# Mutating a nanobody against electron transfer flavoprotein subunit beta

The target is electron transfer flavoprotein subunit beta from Silvanigrellales, possibly a single domain of it: MKILVLAKHVPDTETVVKISSGGKSIDEADFKYMVNPCDEYAMEEAIRTQEKFKGESIVVSVGPSRAQETIRKALAMGMDRGVWINTEGFSGALDSYSVALAISKVVAEEKPDVIFAGLNTTDEGAGNVGPMVAEFAGIPSLINISKIEWQNEGKSLRGERDVEGGIVEVYEAQLPLLIAPHQNLNDPRFPSLPGIMKAKKKPIAEKKAADLITEKPVVEIRNYKLPPEKAPGKIFKGKPVEEMVTEVVKLLRSEAKVI

The starting binder is a nanobody: QVQLVESGGGLVQAGGSLRLSCAASGLTGIDYESGWFRQAPGKEREFVAAISWNGKIKYADSVKGRFTISRDNSKNTQYLQMNSLKPEDTAVYYCAALPSERRYYSEDSAYWGQGTQVTVSS

The two are predicted to dock like this:
């Protein structure tokens, strides 16, 4: 099985809250940076999946040089290799669309069986990257999954999402698939001493953002012509991936009963 | 300031035993993983054993069943009991400590001792 994780480095929100008053300057150079907390659940589930089915695990991170620290953490937890999409010196916009496009090129090259991605609760814009990557890759995505039951020797799965009122939504999907875990899915491990030492020797492939982001970011147009029919897998431009994911979820109906 | 001080190394005949100690200072009140690594001449430093702050233990395959790691939290000291020693166990042994932290990661997060020589003669 080939397993891919999307991970990013974000400012620590506790640091940001303490800066502002009195002195009058906000300086991002003073921010501490950390792995996005939601991505830790994706990393852990990827490692558990690899422990169960064997194969290869890959962590992908988009950002400047400090994104390599996020990659090294995932490698220290037990993942095999990293792909760094280097944004240093990139002059274009790095909105969620452009980031998802760059990642989707790596996905097309790697051809993973499953992708785990965190939802970003600390940066609302970045919370859409996973679903957009799934849309660009032409695969389904399951969001806020709190339980996974693997089926058919890892070729499919049953996923659950806890929703309000004690209701559980149930999904069944074939691989390849993108999954965004809920924080209840697992309890992420700490990096370990042997893990840190092994991680120093694990490879990180560098790819330049400029080689992957070849479309101009557009502020304006969502000139999507949404066909009136139901056609999952239709190509769109500027269309948020959440609309496609929402359609899949609605087909399953919410009351945790029927597939 | 964090310091780790190893002791208990020395020369021993094959089949013998040694007990290494590592006293930690500057880590009071911090959860950390304790561990041992070793480096033979001309070789890379390799993992030997680790014990997490919650007591989970891991060994390298080459030492399983012969070495035992333990720790005494009241003394901030970890131990490596090495039994059935072989000439291949000859190396400088380093203790290590890694604070348990999820939010921040650096490859330099681990603290290291200065090392203690273990020599096993045939």

Residues are numbered sequentially along each chain, with no antibody scheme. The target site includes a loop from Asp187 to Ser192 and a helical stretch carrying Leu193, Pro194, Ile196, Met197, Lys200 and Lys201. Glu40, Arg72 and Lys73 contribute from other helical segments.

All structures here are modelled, and their effects on binding are predictions rather than measurements. Each round mutates the reference, the best design so far, and is compared with it.

## Round 1: A110I

Problem: What happens when the binder's Ala110, in CDR3, becomes isoleucine?

Solution: Computed binding goes up, and this design becomes the reference. Alanine only grazes target Leu193, whereas isoleucine nestles against Leu193, Ile196 and Met197, probably covering more of this hydrophobic patch. Binder Glu107 also gains contact with target Met197 and a salt bridge to Lys200, although binder Tyr105 leaves target Arg72 and Ala76.

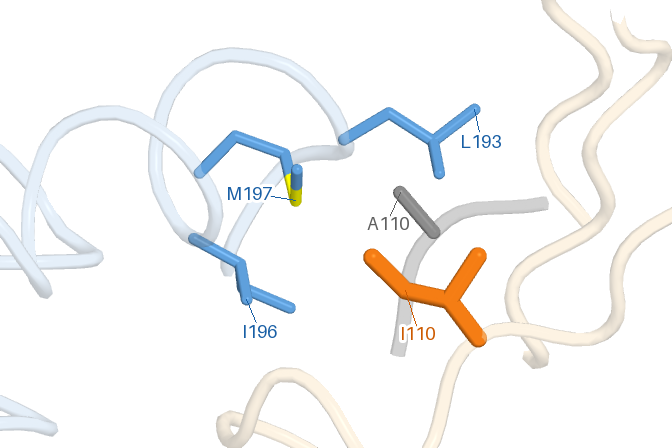
A110I, with the old side chain in gray, the new one in orange and target Leu193, Ile196 and Met197 in blue. Throughout, dashed lines are the polar contacts of just the one model drawn; the text goes by what most predictions agree on, which may be fewer bonds.

## Round 2: Y104N

Problem: How does asparagine compare with tyrosine at CDR3 position 104?

Solution: The mutation is predicted to diminish binding and is dropped. Tyr104 hydrogen-bonds to the backbone of target Val17, while the shorter asparagine just brushes target Glu69. Binder Arg102 also loses its contact with target Glu40, its backbone hydrogen bond to Lys73 and its salt bridge to Asp187, so the cost may be partly indirect.

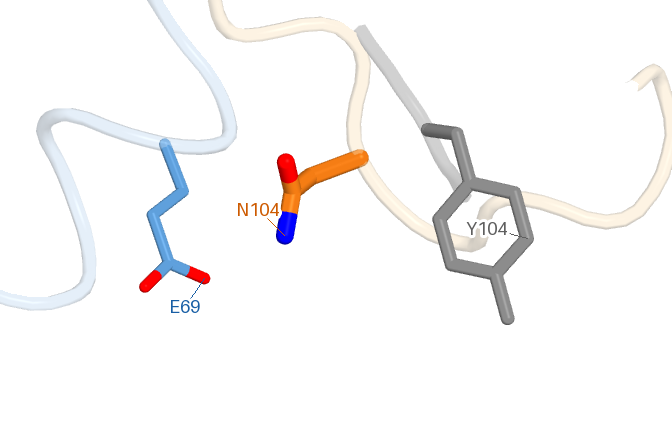
Y104N near target Glu69, with the old binder overlaid on the new pose.

## Round 3: R102Y

Problem: What does tyrosine do in place of the binder's Arg102, in CDR3?

Solution: Computed binding goes down, so arginine stays. It forms salt bridges with target Glu40 and Asp187, lies against Pro188 and Phe190, and makes hydrogen bonds with Lys73 and the Pro188 backbone. Tyrosine holds no lasting contact, the pose moves, and binder Ser100 leaves target Phe190. A neutral ring apparently cannot replace a long cation between acidic residues.

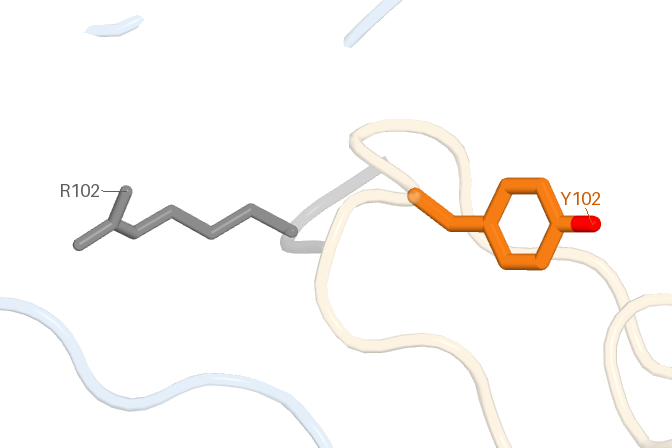
R102Y, with the old binder overlaid on the new pose and no target residue near enough to draw.

## Round 4: L98V/Y105N

Problem: What follows from shrinking both Leu98 and Tyr105 in CDR3?

Solution: Computed binding goes down sharply, and the pair is discarded. Val98 keeps target Leu193 and Ile196 but loses Ser192. Asn105 only skims target Arg72, Lys73 and Pro191, where tyrosine rested against the latter two. As the pose shifts, binder Glu33 loses target Ser192 and its hydrogen bond to the Leu193 backbone, and binder Arg102 loses its bond to Lys73. Lost packing plausibly loosens the interface, though neither mutation can be blamed alone.

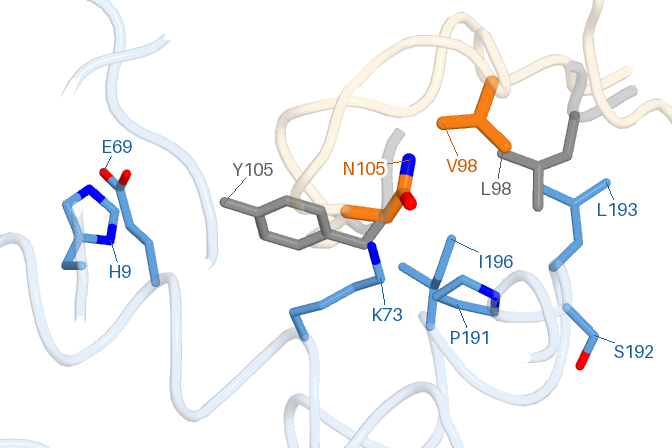
L98V/Y105N among target residues including Lys73, Pro191, Ser192, Leu193 and Ile196.

## Round 5: I57T/S106G

Problem: What is the effect of threonine at CDR2 position 57 together with glycine at CDR3 position 106?

Solution: The pair is computed to be unfavorable and is not kept. Position 57 has no stable target contact either way, and position 106 stays at the fringe of target Ile196. Binder Tyr104 gains target Glu69, but Arg102 loses interactions with target Glu40, Lys73 and Asp187. Glycine may make the loop too flexible, though it is not tested separately.

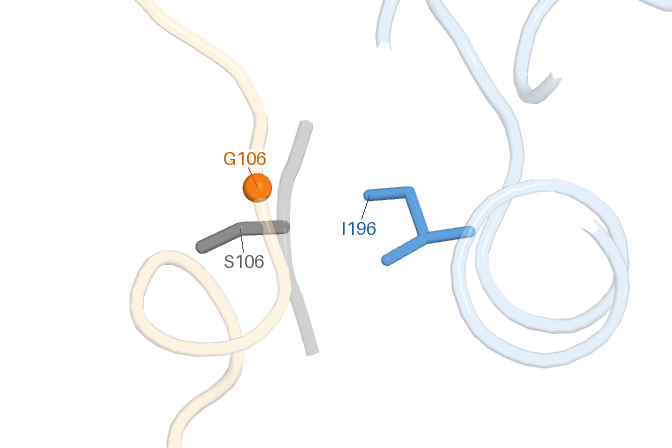
S106G beside target Ile196.

## Round 6: R102S/R103K

Problem: How does the binder fare with serine and lysine replacing these adjacent CDR3 arginines?

Solution: Computed binding goes down, leaving the reference unchanged. Lys103 trades contact with target Val16 for a salt bridge to Glu14, but Ser102 retains none of arginine's interactions and the binder repositions. Given round 3, losing Arg102 is the likelier cause.

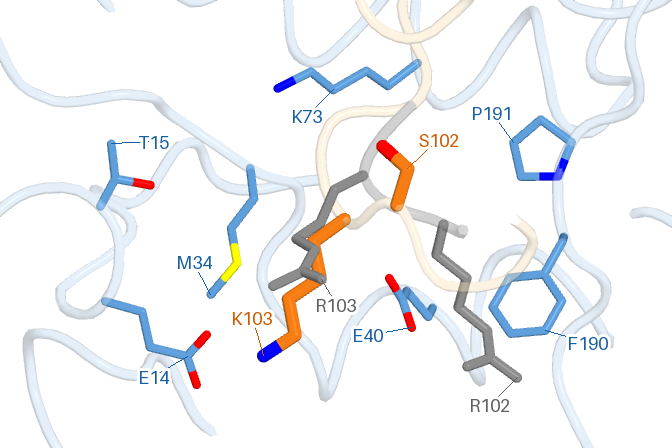
R102S/R103K with target residues including Glu14, Glu40, Lys73 and Phe190.

## Round 7: S100D

Problem: What does a negative charge do at CDR3 position 100?

Solution: Aspartate is predicted to diminish binding and is set aside. Like serine, it touches target Phe190, but binder Arg102 loses contact with target Glu40 and its hydrogen bond to Lys73. A carboxylate may sit poorly against the aromatic ring or disturb the nearby arginine.

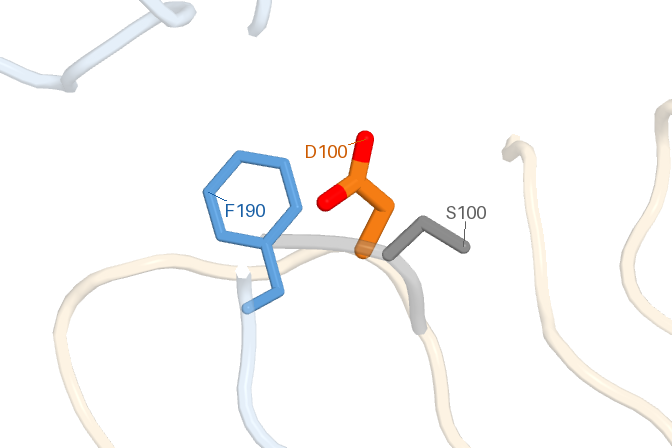
S100D at target Phe190, with the old binder overlaid on the new pose.

## Round 8: L98F

Problem: How does phenylalanine compare with the binder's Leu98?

Solution: The swap is computed to be unfavorable, so leucine remains. The ring keeps target Leu193 and Ile196 and exchanges Ser192 for Phe190. Binder Lys58 gains a hydrogen bond to target Ser192, while Arg102 stops resting on target Pro188. With valine also part of an unfavorable design, shape may matter here as much as hydrophobicity.

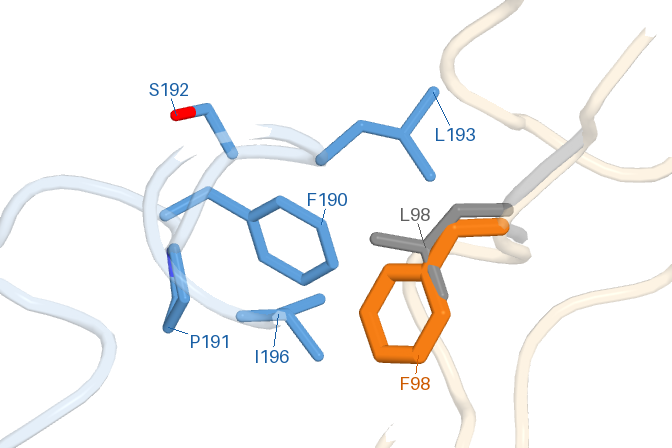
L98F with target Phe190, Pro191, Ser192, Leu193 and Ile196.

## Round 9: R102A

Problem: What happens when the binder's Arg102 is trimmed to alanine?

Solution: Computed binding goes down, and the mutation is dropped. Alanine makes no persistent target contact and the pose changes, with binder Tyr104 picking up target Glu69. Since small and bulky replacements fare alike, arginine's charge and reach seem to be what count.

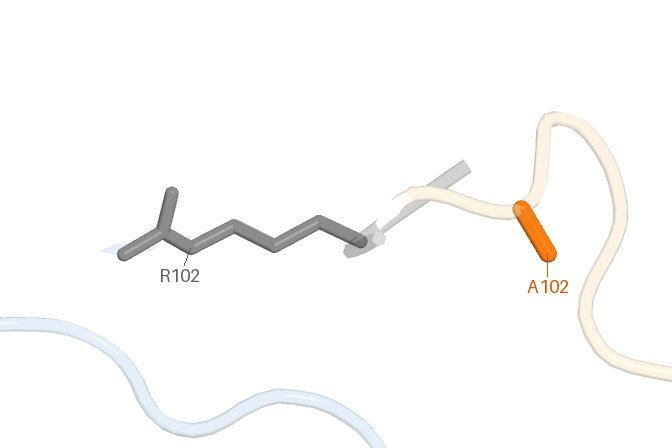
R102A, with the old binder overlaid on the new pose and no target residue within drawing range.

## Round 10: P99V

Problem: What comes of exchanging CDR3's Pro99 for valine?

Solution: This change is predicted to diminish binding, so proline stays. Neither residue consistently touches the target, and the contacts explain little beyond binder Glu107 leaving target Met197. Proline's restricted backbone may help shape the loop.

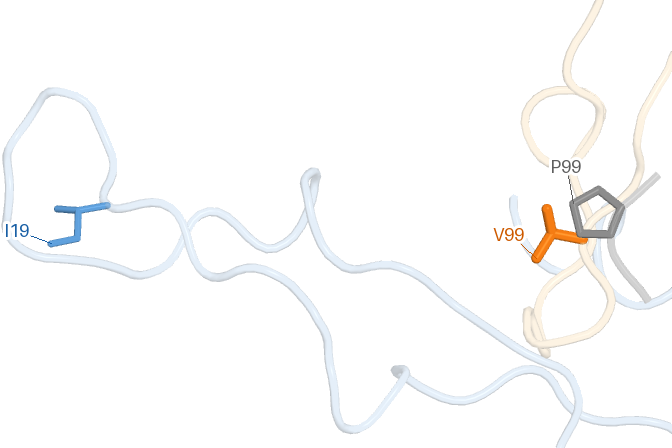
P99V with target Ile19.

## Round 11: E101S/S109N

Problem: What is the result of serine at 101 and asparagine at 109, both in CDR3?

Solution: The pair is predicted to boost binding and joins A110I in the reference. The contacts do not show why: position 101 still only grazes target Phe190 and Pro191, and position 109 makes no regular contact. Removing a negative charge near the Asp187 loop might help, but the mutations' effects cannot be separated.

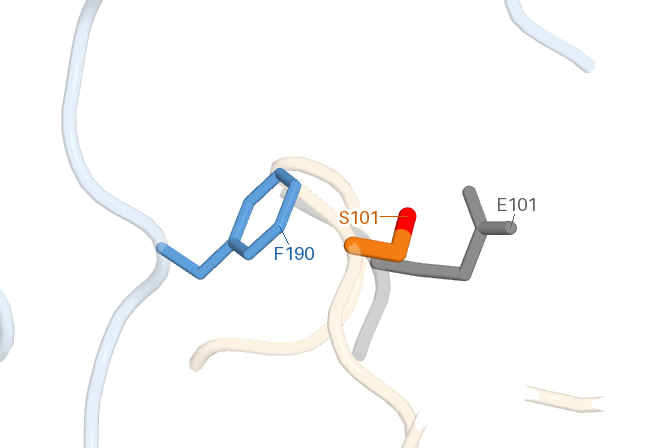
E101S beside target Phe190.

## Round 12: S100R/Y105R

Problem: How do arginines at binder positions 100 and 105 affect the complex?

Solution: Computed binding goes down, and neither is kept. Arg100 retains target Phe190, reaches Ser25 and forms a backbone hydrogen bond with Ile26. Binder Asp31 and Pro99 also gain contacts in that region. However, Arg105 gives up tyrosine's hold on target Lys73 and Pro191, perhaps repelled by the lysine. Binder Trp53 loses target Phe190, and Arg102 loses target Glu40. The new contacts apparently do not repay these losses.

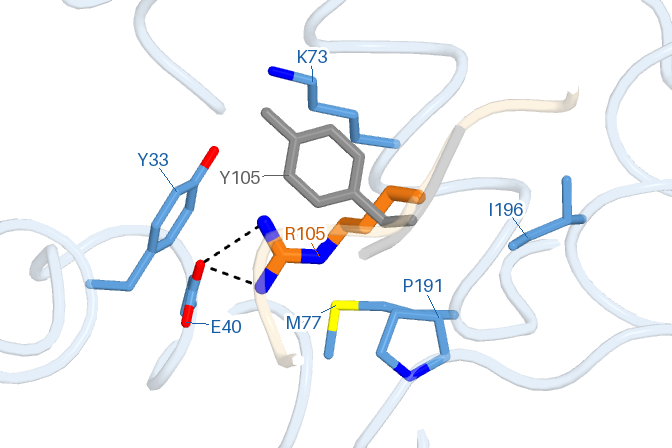
Y105R with target residues including Glu40, Lys73 and Pro191, the old binder overlaid on the new pose.

## Round 13: R103E/Y104N

Problem: What happens when a charge reversal at binder position 103 accompanies asparagine at 104?

Solution: Together they are computed to be favorable, and both enter the reference. Arg103 has no firm target contact in the preceding design, whereas Glu103 forms a salt bridge with target Lys73, despite lying near the like-charged Glu40. Position 104 only brushes target Pro191 and Ile196, before and after. Y104N alone is unfavorable in round 2, which points to the salt bridge, but that background differs and R103E is never tested alone.

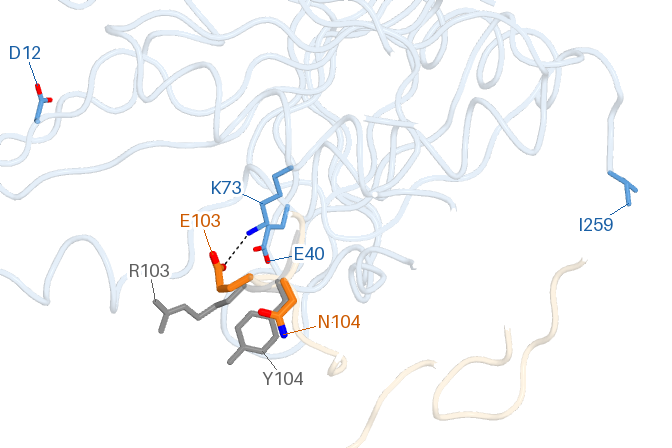
R103E/Y104N with target Asp12, Glu40, Lys73 and Ile259.

## Round 14: S100M

Problem: What does methionine do in place of the binder's Ser100?

Solution: Computed binding stays about the same, and the reference keeps serine. Both side chains touch target Phe190, but with methionine, binder Trp53 loses its own contact with that ring. One hydrophobic contact may simply replace another.

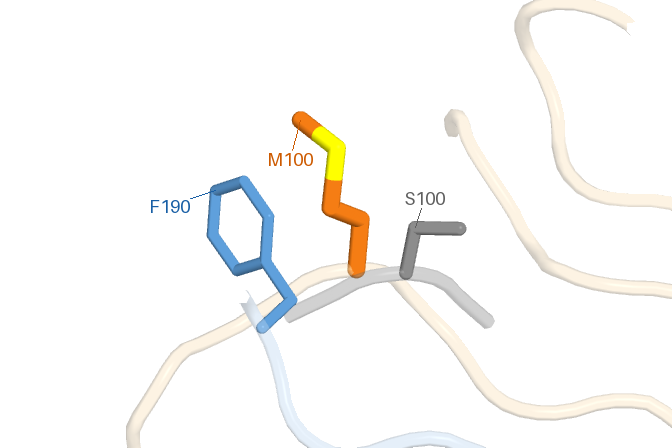
S100M against target Phe190.

## Round 15: E103I/N104F

Problem: How do hydrophobic residues fare at binder positions 103 and 104?

Solution: The pair is predicted to diminish binding and is discarded. The pose shifts, Phe104 settles against target Val17, Ile103 lightly touches it, and binder Pro99 meets target Ile26. Isoleucine escapes the like charge of target Glu40 but forfeits the Lys73 salt bridge, which probably outweighs the added packing.

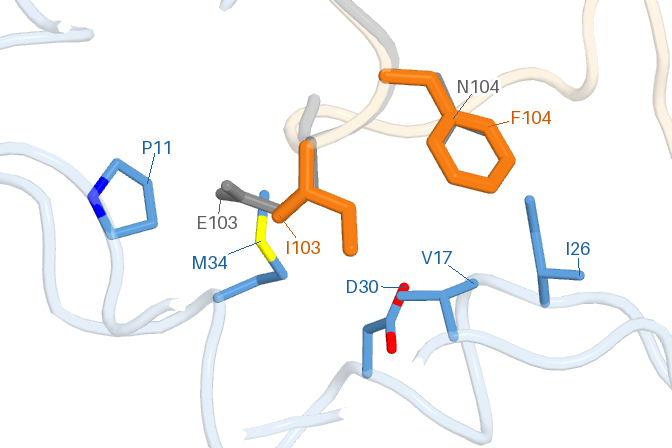
E103I/N104F with target residues including Val17 and Ile26, the old binder overlaid on the new pose.

## The final design: E101S/R103E/Y104N/S109N/A110I

The best design is the reference from round 13. Its computed binding is far above that of the start, and its interface is predicted with confidence.

Its sequence is: QVQLVESGGGLVQAGGSLRLSCAASGLTGIDYESGWFRQAPGKEREFVAAISWNGKIKYADSVKGRFTISRDNSKNTQYLQMNSLKPEDTAVYYCAALPSSRENYSEDNIYWGQGTQVTVSS

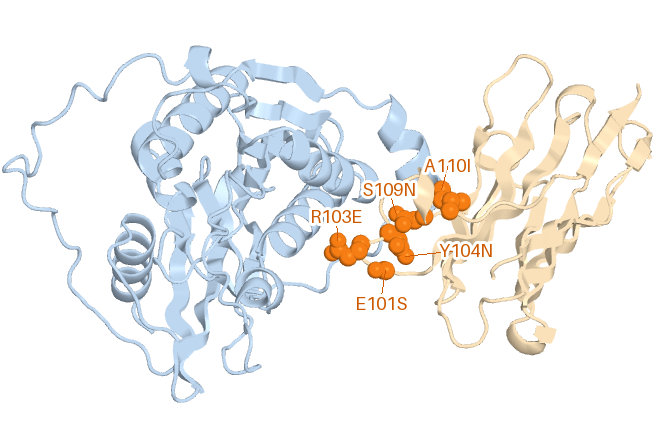
The final complex, with the target in pale blue, the binder in pale orange and the mutated side chains as orange spheres.

## What this target wants

The predictions favor hydrophobic cover for target Leu193, Ile196 and Met197. Binder Leu98 and Ile110 suit this patch, supported by Ala96 and framework Phe37 and Trp112, with Phe47 on target Pro194. Binder Glu33 hydrogen-bonds to the target's Leu193 backbone.

Around that core, they favor complementary charges. Binder Arg102 pairs with target Glu40 and Asp187, while binder Glu103, Glu107 and Glu44 meet target Lys73, Lys200 and Lys201, respectively. Binder Tyr105 supplies a ring against target Lys73 and Pro191, and a neutral residue at binder position 100 shares target Phe190 with Trp53. Ser101, Asn104 and Asn109 come with favorable pairs but have no clear contact role.

The models argue against replacing the binder's Arg102 or Pro99, and against phenylalanine at 98 or aspartate at 100. They also disfavor the tested pairs that shrink 98 and 105, put arginine at 100 and 105, make 103 and 104 hydrophobic, or combine Thr57 with Gly106. Many unfavorable mutations disturb Arg102 from other positions, so a new contact is best weighed against what it displaces.